Shaping a nanobody against a bacterial CHC2-type zinc finger protein

The surface we are looking at has two parts: a short helix running into a histidine-bearing loop, and a proline-rich tail with exposed hydrophobic side chains. They belong to our target, a bacterial CHC2-type zinc finger domain-containing protein, and a nanobody covers both. Every structure and effect here comes from a structural model, so treat each as a plausible prediction that no experiment has checked.

Here is the target: MIEAPWTDAQVENLNRWQQSGHVHPFTCPNHHDASRVLIAKPDGWHCPGCEYTQTWAHAGMVLGPPPDPFQGLRR

And here is the starting nanobody: QVQLQESGGGLVQAGGSLRLSCAASGNIDSNYSGGWYRQAPGKEREFVASITRGGNANYADSVKGRFTISRDNAKNTVYLQMNSLKPEDTAVYYCAVIVWSRYEPGTYDAYWGQGTQVTVSS

This is the structural model for those sequences.
């Protein structure tokens, strides 16, 4: 895991993960009607719908999302 | 466990249209990429189209401009609208989905439908 504070490049990659449209985004554990998709800032994850924050990220996420593997599927 | 059911295949004359549906059931929500592959007799299976959770679509060059992929997240269903069909589009069409893990970031499971025959006569 990678503890905040994060560099600008890490923040950008984390938000690319959340906005990629294919990987499962990191979400707030609290139940509420507003978006639960966390937003990365230099000091950590922030929920747009409540006060939830988290100061660490999975190390692989700070590199940005993998490409969508659909075109490489084998059965 | 996810189950996929294709429908909408059949026989159509060249220049015609068909709409394929792929309904996903089981332990699934909208966090998947879905799409279609096809396999014609004597050929290898090929990518046709895909659509991500966020709605980004990709197409094989051979179908661009003729086929449109879409999804209905409330029904967990992926659609392939096939227009201006040609005899070379004749194949078994397989739905597939990639279900992304919420627990192990960047990992996924893949699921396949049984296939539906599309036959385009001249």

Numbering runs sequentially along each chain, with no antibody scheme. The target's helix and loop, W17 to P25, meet the nanobody's three CDR loops. The tail, notably P69, F70 and L73, lies against CDR3 and the framework. Every change is made in the binder, on the best design so far.

1. We begin with T52->L in CDR2 and Y108->R in CDR3, and the design ranks far lower. T52 hydrogen-bonds to the backbone of target G21 and touches H22, while Y108 rests on target P69. Leucine cannot make that bond, and arginine replaces a ring with a charge. Either could matter, but the model finds no reliable placement for this binder.

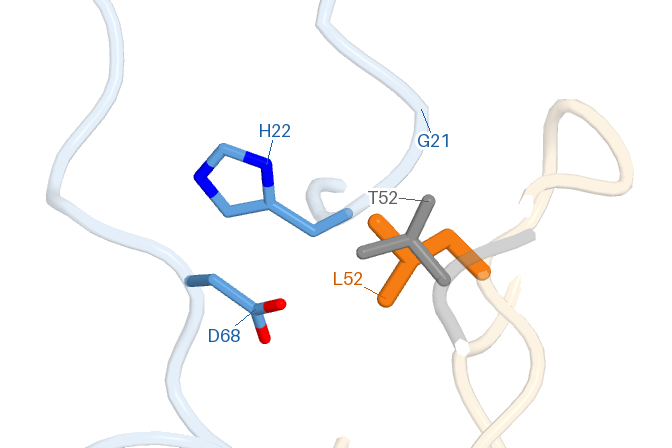
T52->L near target G21, H22 and D68, with the old side chain gray, the new one orange and target residues blue, as in all the close-ups. Dashes in these pictures mark polar contacts in a single prediction; a bond that most other predictions lack is treated as absent in the text.

2. With I98->Y in CDR3, computed binding drops sharply. I98 sits among target P69, F70 and L73, and with tyrosine the complex is no longer modelled convincingly. This hydrophobic cluster probably lacks room for a long ring with a polar tip.

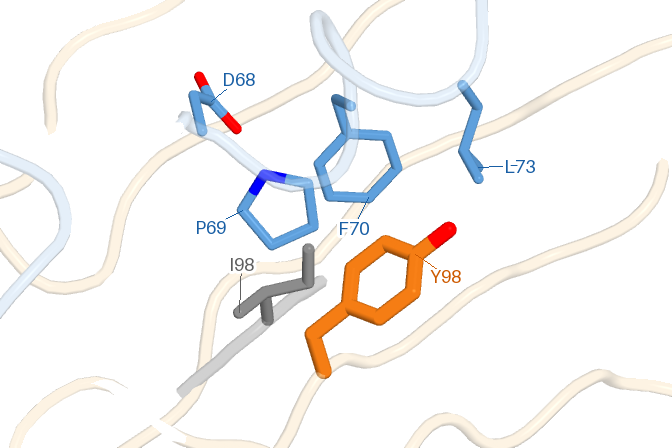
I98->Y beside target P69, F70 and L73.

3. P105->W, also in CDR3, ranks worse. Proline touches target W17, H58 and M61, whereas tryptophan keeps W17 and M61 but loses H58. A compact residue may fit better, and proline may also hold the loop in shape.

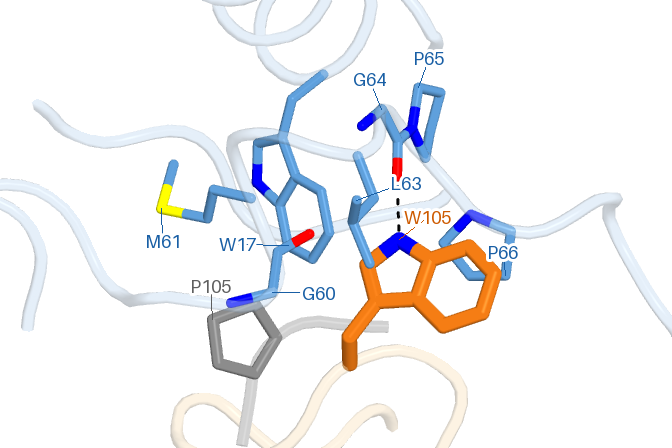
P105->W near target W17 and M61, with the old binder overlaid on the new pose.

4. Next come T52->N and W100->Y, and the modelled interaction gets stronger. N52 hydrogen-bonds to the backbone of target S20, where threonine bonded to G21. Y100 gives up tryptophan's bond to the target's H22 backbone and its contact with P66, but reaches H24 while keeping H22, V23 and P69. The smaller ring may suit this loop, though the pair alone cannot tell us which change helps. We carry both forward.

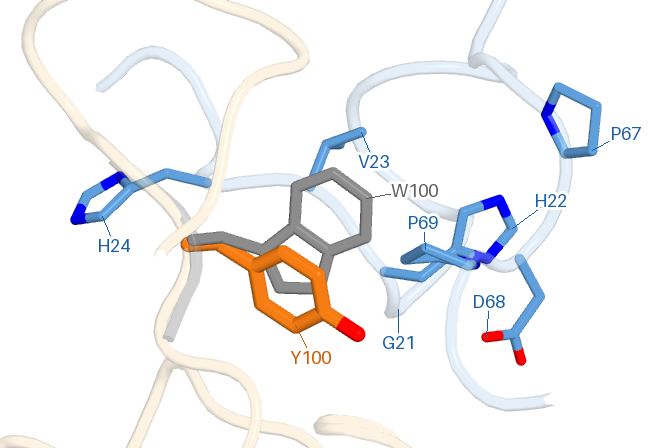
W100->Y beside target H22, V23, H24 and P69.

5. Together, R53->Y in CDR2 and R102->W in CDR3 are predicted to weaken binding greatly. W102 reaches beyond target H24 to W17, H58, G60 and M61. But Y53, lying along target H22 to P25, loses arginine's hydrogen bonds to the G21 and V23 backbone, and binder N52 lets go of S20. The wider contact apparently fails to repay those bonds.

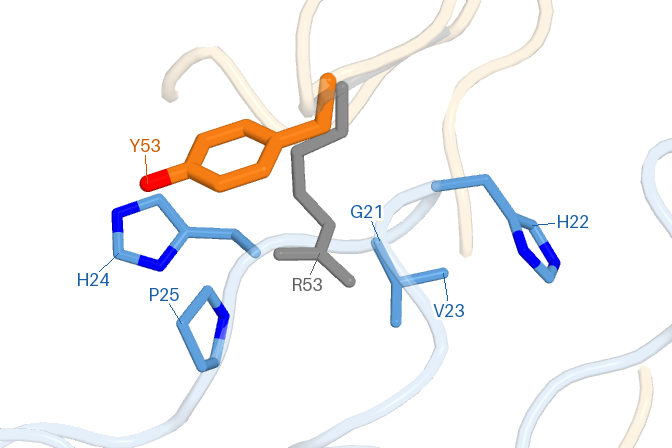
R53->Y along target G21 to P25, with the old binder overlaid on the new pose.

6. The design with P105->Y and Y108->L ranks much worse. Y105 keeps target W17 but loses H58, as tryptophan did, and L108 still touches P69. Binder R53 also loses its hold on target V23 and P25, so the disturbance seems to spread beyond CDR3.

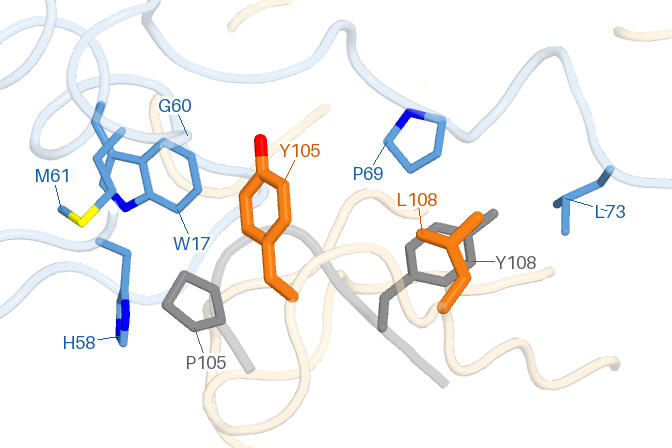
P105->Y and Y108->L near target W17, H58 and P69.

7. Now Y100->W restores the original ring, and computed binding goes down. Tryptophan regains the target's H22 backbone and P66 but leaves H24, while binder N52 shifts its bond from S20 to G21. This isolates position 100: alongside N52, tyrosine is preferred, even without tryptophan's hydrogen bond.

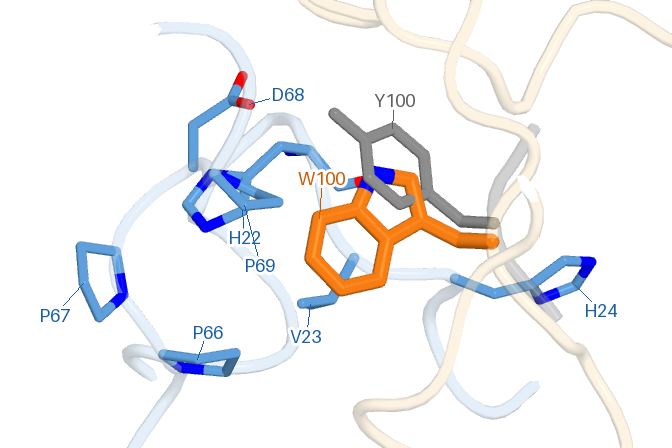
Y100->W beside target H22, V23, H24 and P66.

8. Y100->F with A110->G, both in CDR3, ranks lower. Phenylalanine touches the same target residues as tyrosine, and glycine loses alanine's faint contact with target L73. The cost could lie in the missing hydroxyl, the missing methyl or a floppier loop, and the contacts do not decide it.

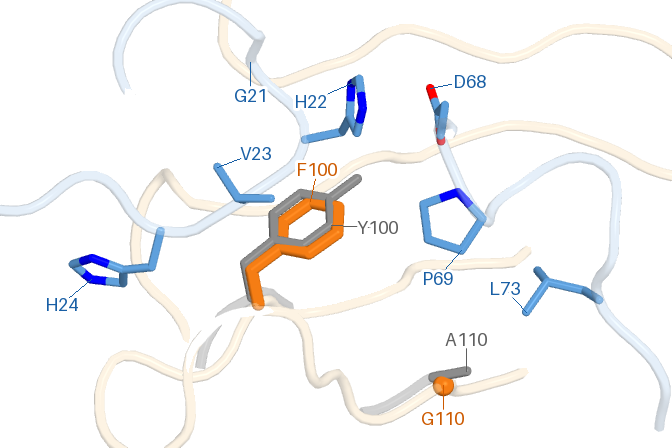
Y100->F and A110->G near target H22, V23, H24 and L73.

9. When we combine N31->L in CDR1 with R53->S, the modelled interaction gets weaker. Leucine spreads over target G21, V23 and H24 but cannot keep asparagine's hydrogen bond to H24. Serine bonds to the target's G21 backbone, giving up V23 and P25. Binder Y100 rearranges too, gaining bonds to target D68 and the H24 backbone but losing its packing against V23 and H24. Either change could be responsible.

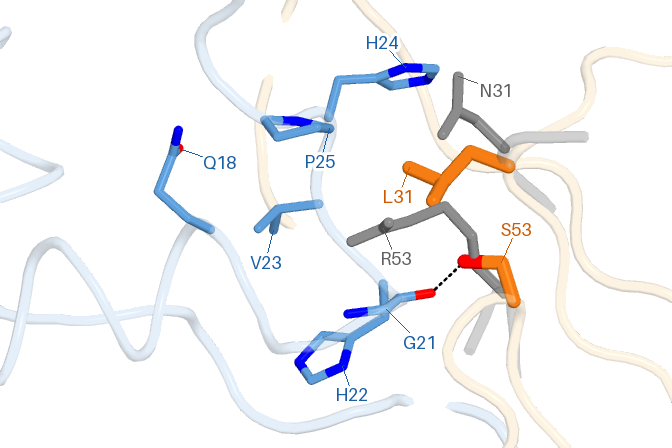
N31->L and R53->S beside target G21, V23, H24 and P25.

10. D29->N in CDR1, paired with N52->Y, sends computed binding far down. D29 only grazes target H24, while N52 bonds to the S20 backbone and lies against G21. No dependable complex emerges. I suspect crowding at 52, since the design with leucine there also fares badly, but neither is tested alone.

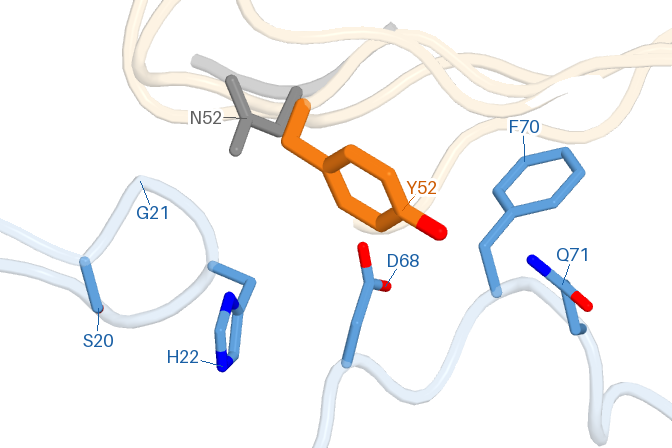
N52->Y near target S20, G21 and H22, overlaid on the earlier design's pose.

11. S101->R in CDR3 leaves the ranking about level. Both side chains merely brush target H24, so the added charge seems to find no partner. We keep serine.

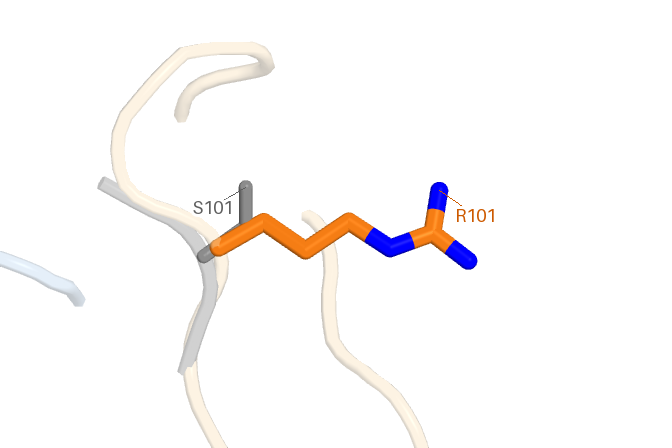
S101->R, with no target residue close enough to draw.

12. G54->R in CDR2 is predicted to strengthen binding. Glycine hardly reaches target G21, whereas arginine lies along Q19, S20 and G21 and hydrogen-bonds to both the side chain and backbone of Q19. Binder R53 also takes over the S20 backbone bond from N52. A long hydrogen-bond donor plausibly suits the exposed carbonyls at a helix end. R54 joins the best design so far.

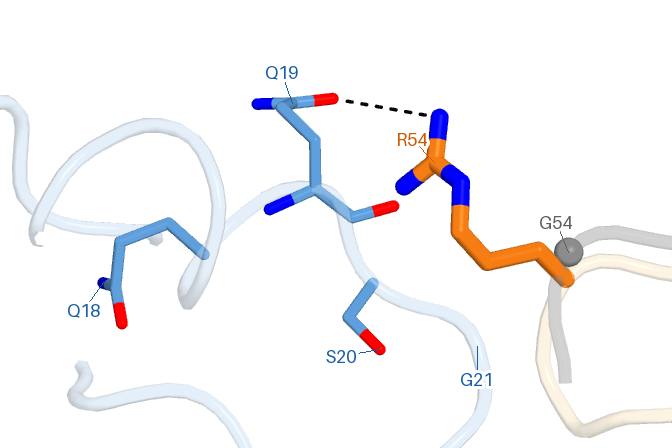
G54->R beside target Q19, S20 and G21.

13. With S50->I in CDR2, the design ranks far worse. Serine lies against target F70, and with isoleucine the model cannot settle on a complex. Although isoleucine is more hydrophobic, its branches probably take up space that the F70 ring needs.

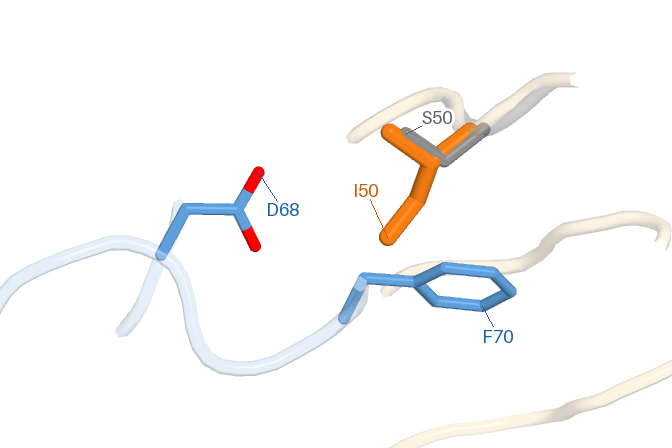
S50->I near target D68 and F70, overlaid on the earlier design's pose.

14. We see Y100->W again, now alongside R54, and the modelled interaction gets much weaker. Tryptophan again gains the target's H22 backbone and loses H24. Binder R53 also loses its bonds to target Q18 and S20, and R54 slips off S20, suggesting that the larger ring disturbs how CDR2 meets the helix.

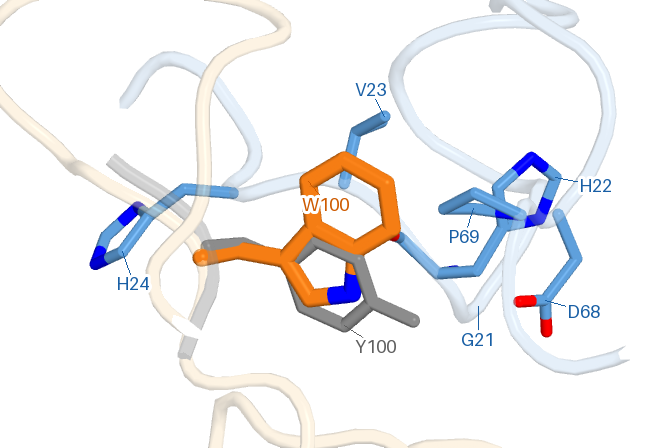
Y100->W beside target H22, V23, H24 and P69.

15. R53->S returns, this time with A110->V, and the design ranks higher. Serine gives up arginine's contacts with target Q18, S20, V23 and P25 and concentrates its hydrogen bonds on G21, while binder N52 recovers S20. Valine makes firm contact with target L73, which alanine only skims. Unlike design 9, this one keeps N31 and has R54 and V110, so context may explain the difference. Both changes stay, with neither earning sole credit.

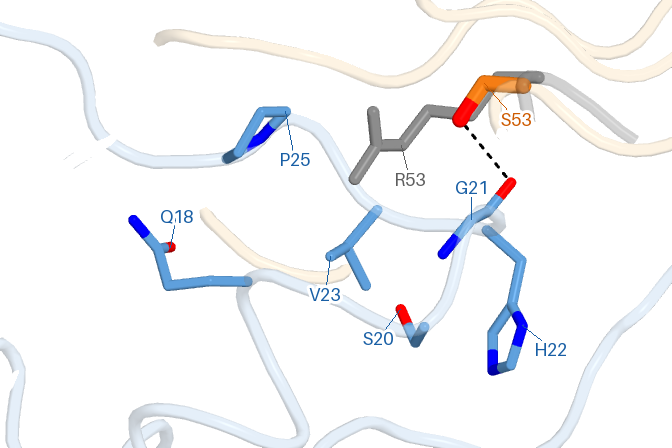
R53->S near target S20, G21, V23 and P25.

16. D29->F and S33->Y, both in CDR1, rank much lower. By now D29 hydrogen-bonds to target H24, and S33 sits just within reach of G21 and F70. The new design has no trustworthy placement, perhaps because one ring removes a polar bond or the other crowds a narrow gap.

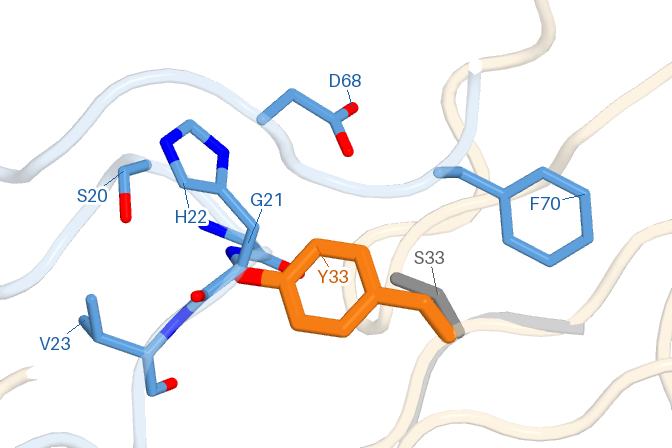
S33->Y near target G21, D68 and F70, overlaid on the earlier design's pose.

17. For Y100->E with R102->K, computed binding falls steeply. Y100 covers target H22, V23 and H24, and R102 leans on H24. The model offers no firm arrangement afterwards. Swapping the ring for a negative charge near target D68 seems the likelier cause, though lysine may contribute.

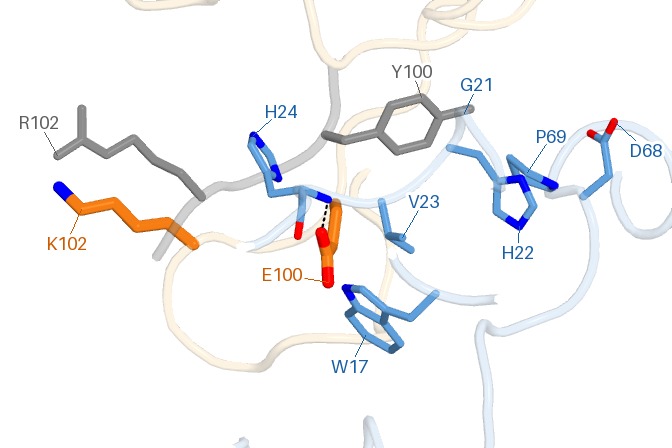
Y100->E and R102->K near target H22, V23, H24 and D68.

18. A96->E in CDR3 is predicted to weaken binding severely. Alanine's methyl group touches target F70, and with glutamate the binder's position becomes uncertain. A larger, charged side chain probably cannot be buried beside that ring.

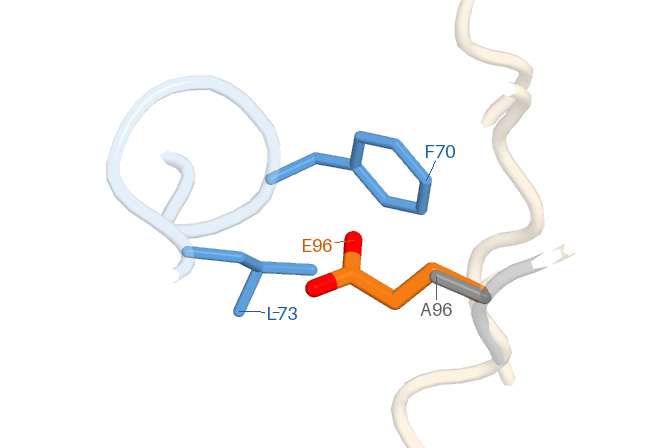
A96->E near target F70 and L73, overlaid on the earlier design's pose.

The best overall is design 15, which carries T52->N, R53->S, G54->R, W100->Y and A110->V. It ranks far above the start, and its interface is predicted with confidence.

Its sequence is: QVQLQESGGGLVQAGGSLRLSCAASGNIDSNYSGGWYRQAPGKEREFVASINSRGNANYADSVKGRFTISRDNAKNTVYLQMNSLKPEDTAVYYCAVIVYSRYEPGTYDVYWGQGTQVTVSS

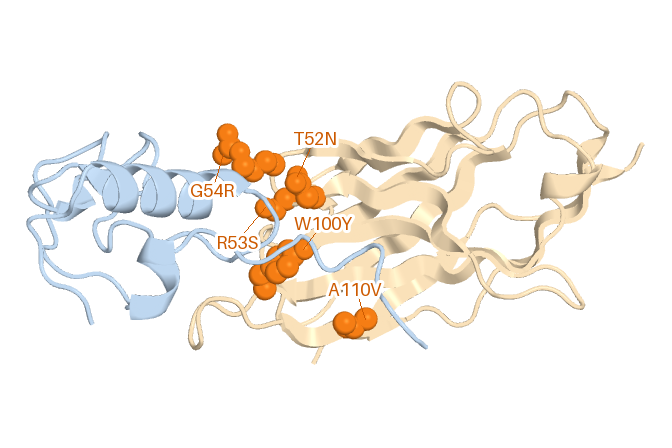
The whole final complex, with the target pale blue, the binder pale orange and side chains that differ from the start as orange spheres.

So what does this target want? Around its P69, F70 and L73, the predictions favor a close, largely hydrophobic fit: small residues at binder positions 50 and 96, isoleucine at 98 and, less certainly, valine at 110. Binder Y37, F47, Y108 and W112 supply the surrounding rings, with Y37 also bonding to the tail's backbone.

Along the target's Q19 to G21, the predictions favor hydrogen-bond donors, with arginine at binder position 54 best supported and N52 and S53 beside it. The target's H22 to H24 prefers tyrosine at binder position 100, and H24 keeps polar partners in binder D29 and N31. Compact binder P105 suits target W17 and H58.

The predictions argue against added bulk or charge beside target F70, and against tryptophan at binder position 100 or 105. Paired changes also caution against large hydrophobic residues at binder positions 33, 52 and 53. On this surface, touching more of the target is no guarantee of ranking better.